# Interface swaps in a nanobody against UPF0122 protein HER12_01540

The target is UPF0122 protein HER12_01540 from Spiroplasma.

Target sequence: MNSLHLEKVEHYYSLFALYHPLLTDKQQKYFREYFLNNLSLQEIAKSLKVSRNAVSDSLQKTMKLLDEYEKKLHLYKKYQARKKIYDKHLDSQFVLKLQEIDKI

Starting nanobody, numbered sequentially rather than by an antibody scheme: QVQLVESGGGLVQAGGSLRLSCAASRYTLSSGHIAWFRRAPGKEREFVAAIFALGDLTYYADSVKGRFTISRDHAKNTVSLQMNSLRPEDTAVYYCAIIPSLASILGLDKDNYWGQGTRVTVSA

The two are predicted to dock like this:
Amino acid sequence: MNSLHLEKVEHYYSLFALYHPLLTDKQQKYFREYFLNNLSLQEIAKSLKVSRNAVSDSLQKTMKLLDEYEKKLHLYKKYQARKKIYDKHLDSQFVLKLQEIDKI
Amino acid sequence: QVQLVESGGGLVQAGGSLRLSCAASRYTLSSGHIAWFRRAPGKEREFVAAIFALGDLTYYADSVKGRFTISRDHAKNTVSLQMNSLRPEDTAVYYCAIIPSLASILGLDKDNYWGQGTRVTVSA
């Protein structure tokens, strides 16, 4: 396991948390199996009786869509900027209220 | 100051279960990634499981996948590690940590905020 792989995992986990309602049920299922359940492409293909290439193609398409949504909407970029500010003021009543709003 | 306190460790026979808990004071655990690490006698600390701040997404070490479950308690500001099907090789001191990124699971990064640890002993 290396740093570049973990950065990719964290990136797409974060985008998925924000944008998954915009994905199809199949896209969400393959993403969850690969990224959340840590299954290999081969394991997913075997379990769902599809080709390994079909799983790989779906994951690549999903990652491209997530990147496109973020490029247009910037929800993750805004979240990161807010987090930097929150982390400087951890006991602030204003930060606590803002974090409650962010959970909507 | 941020403090993390682990609890729930103890002695259990192989095949048994334990539930560890991590509580934070002066820190909202929803603001960061929370991870469990463990250190067996004579070994380096190793990553066990993480739960992400955004979406409560989880990531597991291969050695514990399917047996351990990390979760967050929304009301109590705690993170728990449910450990099932325990084996003697799971014997270790378990540490809760606030990690700045997932890449922090690769090393003993000084940017982590660590708890004091809770001992788990699994007898044969």

Every structure and binding outcome here is a computer prediction, not a measurement.

## Step 1: S31H

Does S31H make a better, worse or equivalent binder? Equivalent, by prediction. In CDR1, serine and histidine both hydrogen-bond to target Q99, and the ring's added packing there brings no evident gain. The starting design remains the incumbent, the best so far.

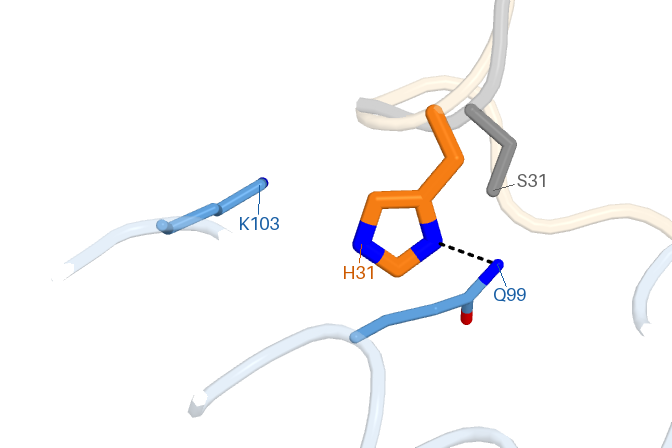
S31H beside target Q99 and K103, with the old side chain gray, the new one orange and target residues blue. Each close-up shows one of several predicted models, with close polar atoms joined by dashes; the description keeps to bonds found in a majority of the models.

## Step 2: F52T

Does F52T improve the fit to the target? No, predicted binding is about unchanged. The CDR2 phenylalanine lies against target E10 and Y13, whereas threonine makes no lasting contact, so the ring appears dispensable. The incumbent stays.

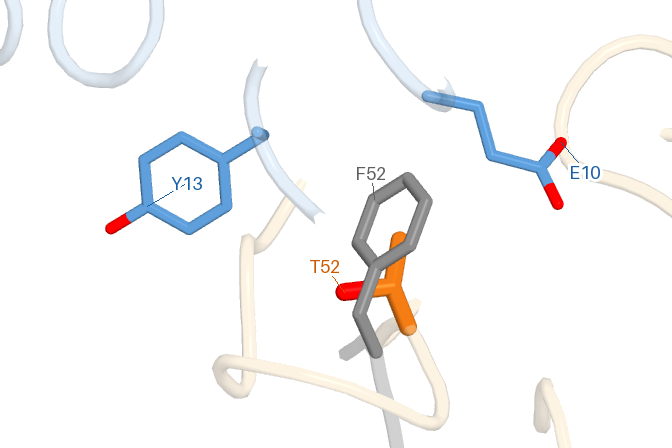
F52T beside target E10 and Y13.

## Step 3: S30T+G32R+L57R

Can S30T+G32R+L57R out-bind the incumbent? No, it is predicted to fall far short. In the incumbent, S30 grazes target K103, G32 has no stable partner, and L57 rests on target Y13 and L36. The variant cannot be placed reliably; a charge on that hydrophobic patch is one possible cause.

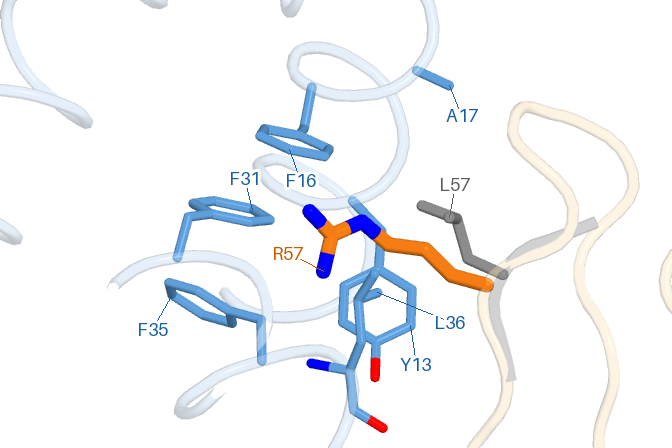
L57R overlaid on the earlier pose, near target Y13, F16, A17 and L36.

## Step 4: I105Q

How does the I105Q variant bind compared with the incumbent? More weakly, by prediction. The CDR3 isoleucine sits against target L6, and polar glutamine gives up that contact, suggesting that this spot prefers a hydrophobic side chain.

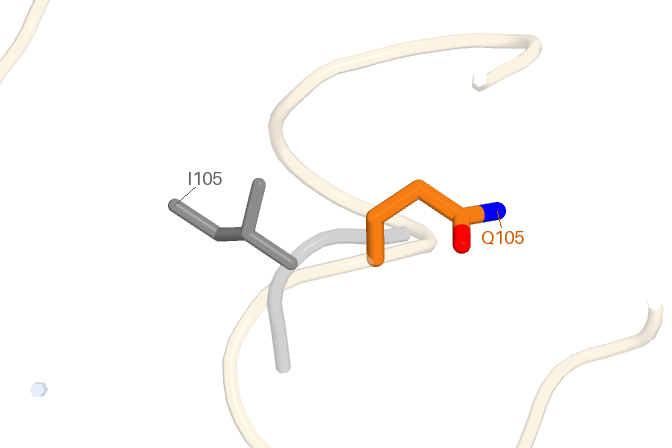
I105Q, with the old binder overlaid on the new pose and no target residue near enough to draw.

## Step 5: T58P

True or false: the T58P variant and the incumbent bind about equally? False; the variant is predicted to bind better. Both CDR2 residues make a backbone hydrogen bond to target Y13, so contacts do not explain the gain. Proline may stiffen the loop in a suitable shape. T58P is carried forward.

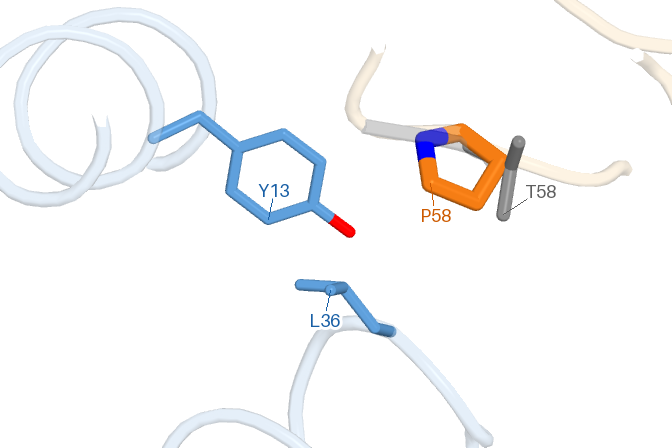
T58P beside target Y13 and L36.

## Step 6: S30N+L57Y+D111I

Is S30N+L57Y+D111I better, worse or equivalent? It is a better binder, as modelled. Tyrosine at binder position 57 keeps leucine's contacts with target Y13 and L36 and also reaches F16 and A17. Binder position 30 still only brushes target K103, and 111 still has no steady partner. The broader ring plausibly helps, though no swap is isolated. All three join the incumbent.

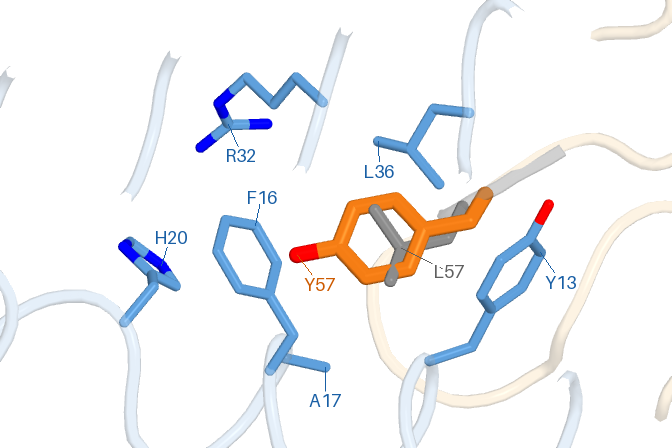
L57Y among target Y13, F16, A17 and L36.

## Step 7: G107N

Does G107N improve complementarity at the interface? No, computed binding stays about level. Neither residue at this CDR3 position holds on to the target, and the incumbent keeps glycine.

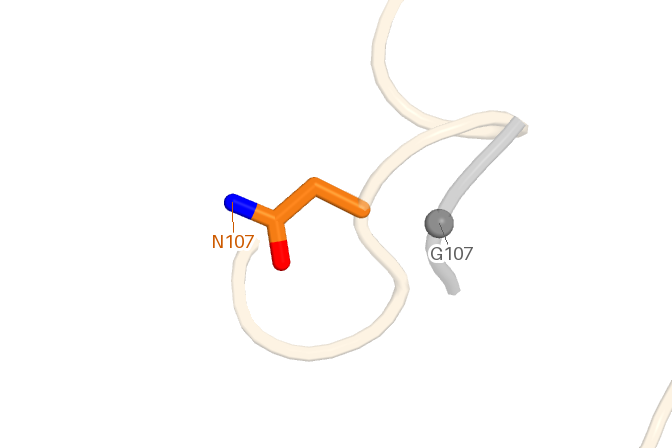
G107N, with no target residue near enough to draw.

## Step 8: R26F+Y57T+P58M

Can R26F+Y57T+P58M out-bind the incumbent? No, it falls short in the prediction. Binder T57 no longer reaches target F16 and A17, and binder M58 lacks the backbone bond to target Y13. Binder position 26 loses its faint touch on target L90 and D91. The thinner CDR2 contact is a likely cause.

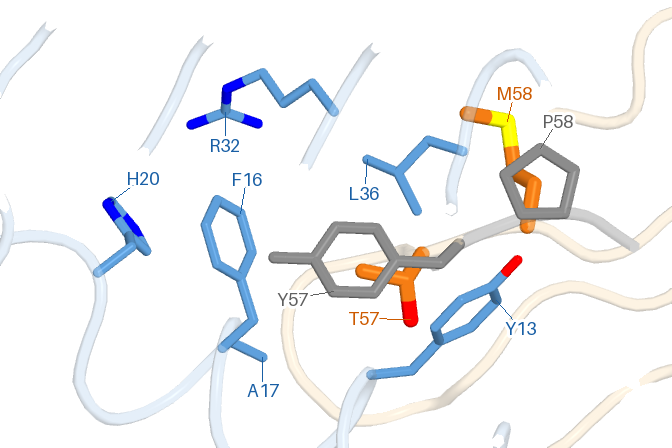
Y57T+P58M near target Y13, F16, A17 and L36.

## Step 9: F52S+A53V+S101D

How does F52S+A53V+S101D compare with the incumbent? It is predicted to bind more tightly. Binder position 52 trades packing on target E10 and Y13 for a light touch on Y13. Binder V53 skims target Y79, as alanine does, plus K103, while binder position 101 still grazes target E10.

The new packing appears in CDR1, where R26 meets target L96 and Y27 meets target V95 and Q99, although binder L54 leaves target S14. The swaps may together let the loops settle differently. All three are carried forward.

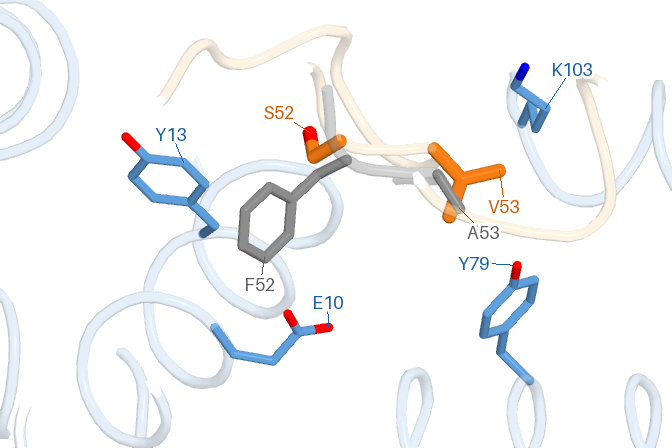
F52S+A53V near target E10, Y13, Y79 and K103.

## Step 10: Y27L+N30T+Y57I

True or false: Y27L+N30T+Y57I binds about as well as the incumbent? False; its predicted binding is worse. Binder position 27 loses target L90, D91, V95 and Q99, and binder position 30 loses hydrogen bonds to target E100 and K103. Isoleucine at 57 misses target F16 and A17, and the pose shifts. Any of these losses could contribute.

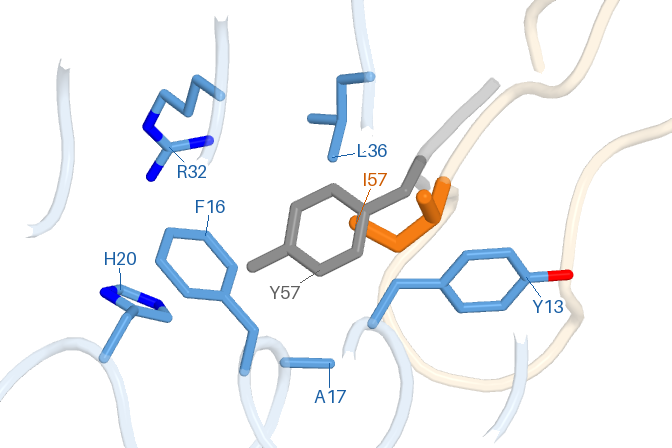
Y57I beside target Y13, F16, A17 and L36.

## Step 11: S52G

Does S52G give a better, worse or equivalent binder? A far worse one, by prediction. Serine only grazes target Y13, so losing that touch hardly explains the drop. Farther away, binder Y27 and N30 change partners. Since phenylalanine, threonine and serine are all tolerated here, glycine may leave CDR2 too flexible.

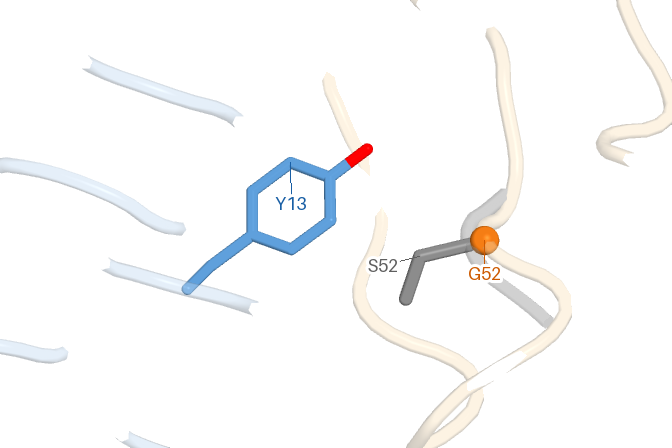
S52G beside target Y13.

## Step 12: Y57V+Y59W+A103M

Does Y57V+Y59W+A103M improve the fit? No, modelled binding worsens sharply. Binder V57 gives up target F16 and A17. Binder W59 keeps target V9 and gains N38, but loses M1, L6 and the hydrogen bond to H5. New packing by binder M103 against target S3, L6 and E7 apparently cannot compensate.

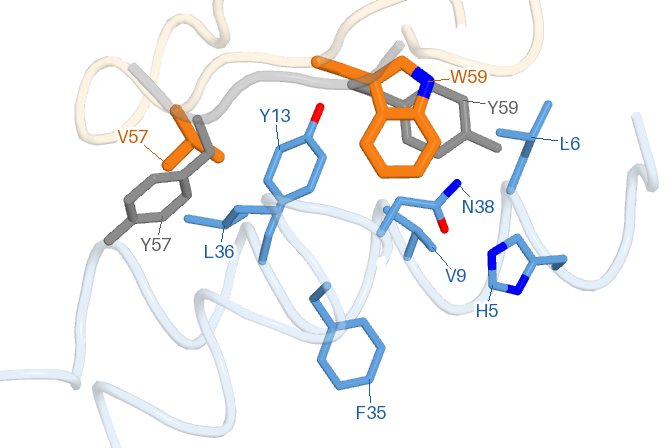
Y57V+Y59W near target H5, L6, V9, Y13, L36 and N38.

## Step 13: S31G+P100S+L102F

Can S31G+P100S+L102F out-bind the incumbent? No, the prediction is roughly a tie. Binder G31 drops hydrogen bonds to target K83 and Q99, while binder F102 keeps leucine's contacts and adds target Y13. Binder position 100 brushes target E10 either way, and binder Y27 slips off target V95 and Q99. Gains and losses may cancel, and the incumbent stays.

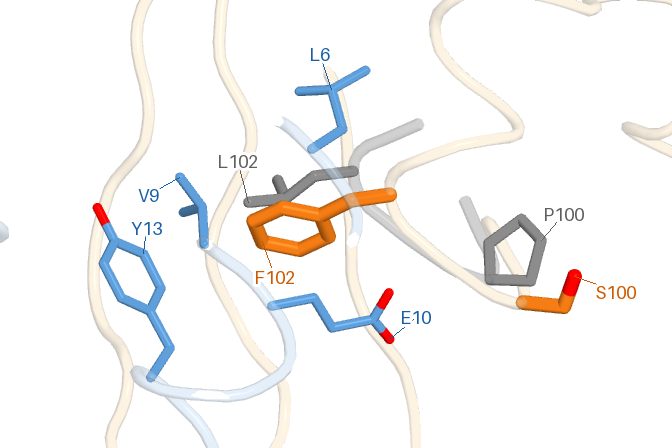
P100S+L102F near target L6, V9, E10 and Y13.

## Step 14: R26Y+Y57F+D101K

How does R26Y+Y57F+D101K bind relative to the incumbent? Far more weakly, as computed. Binder position 26 loses its salt bridge to target E100 and its packing against L96. Binder F57 covers the same residues as tyrosine, and position 101 still only skims target E10. The lost salt bridge is a plausible cause, but the missing hydroxyl or reversed charge may also matter.

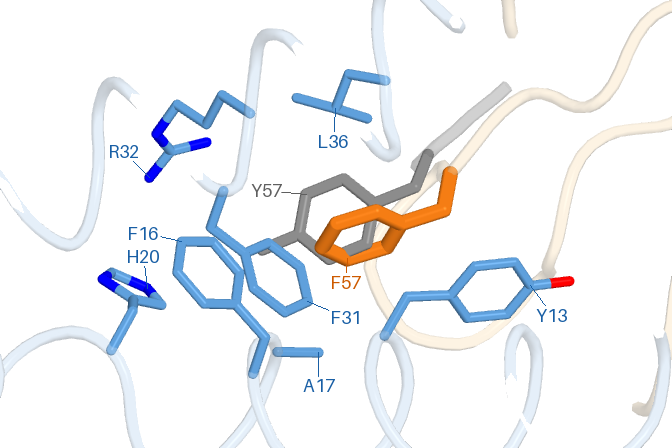
Y57F among target Y13, F16, A17, H20, R32 and L36.

## Step 15: S31Y+Y59R+D101L

True or false: S31Y+Y59R+D101L and the incumbent bind about equally? False; the variant is expected to bind far worse. It replaces binder S31, which hydrogen-bonds to target K83 and Q99, binder Y59, which covers target M1, L6 and V9, and the lightly engaged D101. No dependable pose emerges, so new contacts are unknown.

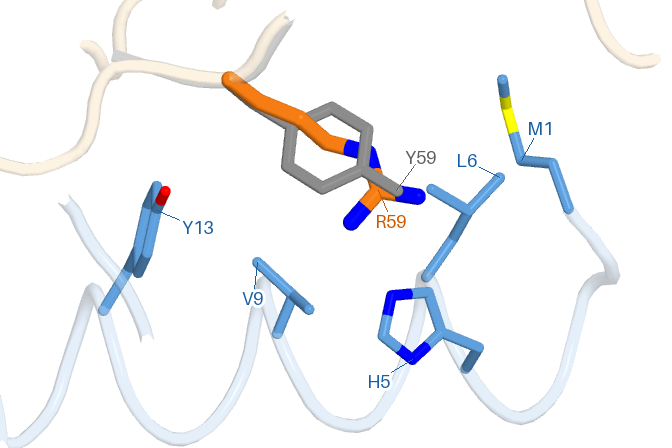
Y59R overlaid on the earlier pose, near target M1, H5, L6 and V9.

## Step 16: R26W+L29D+V53D

Is R26W+L29D+V53D better, worse or equivalent? Worse, by prediction. Binder W26 leans on target L90 instead of L96 and cannot form the salt bridge to E100. Binder position 29 has no stable target contact either way, and 53 stays marginal. Besides losing the bridge, the variant may suffer from aspartates unsettling its loops.

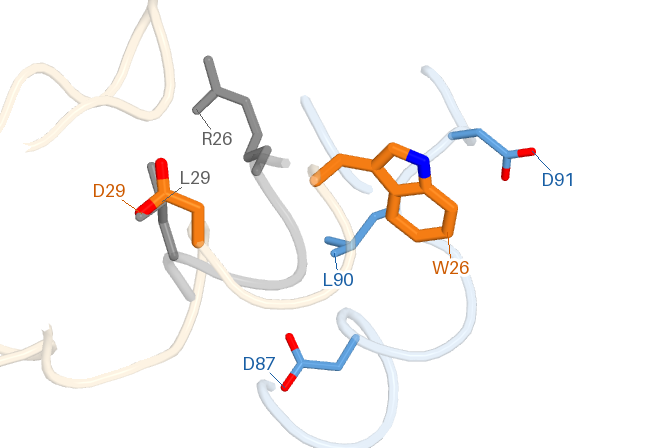
R26W+L29D near target D87, L90 and D91, with the old binder overlaid on the new pose.

## Step 17: N30S+S31Y+P58A

Does N30S+S31Y+P58A improve complementarity? No, predicted binding is much weaker. Binder S30 lacks asparagine's hydrogen bonds to target E100 and K103, and binder A58 loses the backbone bond to target Y13. Binder Y31 trades serine's bonds for one to target E100 and packing on Q99 and K103, seemingly too little in return.

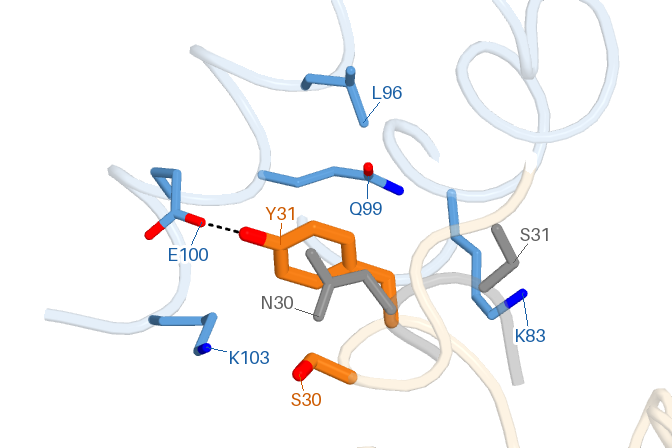
N30S+S31Y near target K83, Q99, E100 and K103.

## Step 18: Y27E+L54Q+I105A

Can Y27E+L54Q+I105A out-bind the incumbent? No, it is modelled to fall far short. In the incumbent, Y27 lies on the target patch around L90 and V95, L54 on target Y76 and Y79, and I105 on target M1 and L6. The variant has no trustworthy pose, perhaps because it strips hydrophobic bulk from all three loops.

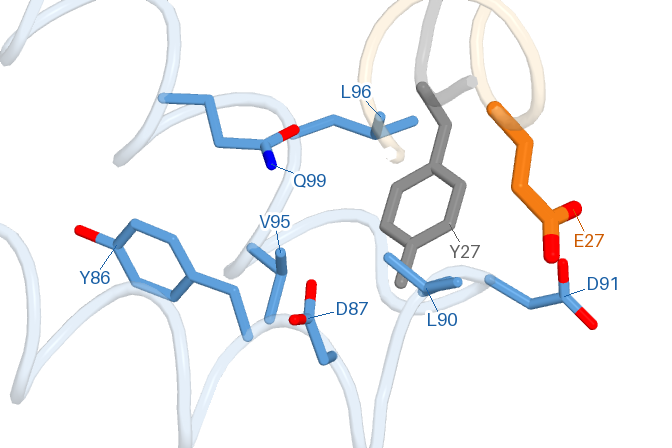
Y27E near target L90, D91, V95 and Q99.

## What this target wants from a binder

The best design overall comes from step 9. It carries S30N+F52S+A53V+L57Y+T58P+S101D+D111I and is predicted to bind far better than the start.

Final sequence: QVQLVESGGGLVQAGGSLRLSCAASRYTLNSGHIAWFRRAPGKEREFVAAISVLGDYPYYADSVKGRFTISRDHAKNTVSLQMNSLRPEDTAVYYCAIIPDLASILGLDKINYWGQGTRVTVSA

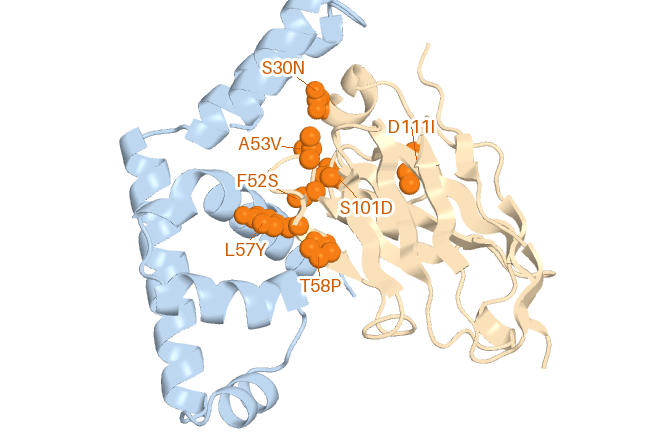
The final complex, with the target pale blue, the binder pale orange and side chains that differ from the start as orange spheres.

The predictions favor hydrophobic cover for the target's N-terminal region. Binder Y57 spans target Y13, F16, A17 and L36, with proline preferred beside it at 58. Binder Y59, L102, I105 and L106 surround target L6, while binder H33 and the L102 backbone hydrogen-bond to target E10.

Toward the target's C-terminus, the favored design sets binder L54 against target Y76 and Y79, and aromatic binder Y27 against target L90 and V95. Its CDR1 also supplies polar partners: positive R26 for target E100, N30 for target E100 and K103, and small S31 for target K83 and Q99.

The clearest things to avoid, each predicted from a single swap, are glycine at binder position 52 and glutamine at 105. Variants with smaller or charged residues at 57, tyrosine at 31, or replacements for R26, Y27 or Y59 are also disfavored, though those lessons rest on combined swaps and are less certain.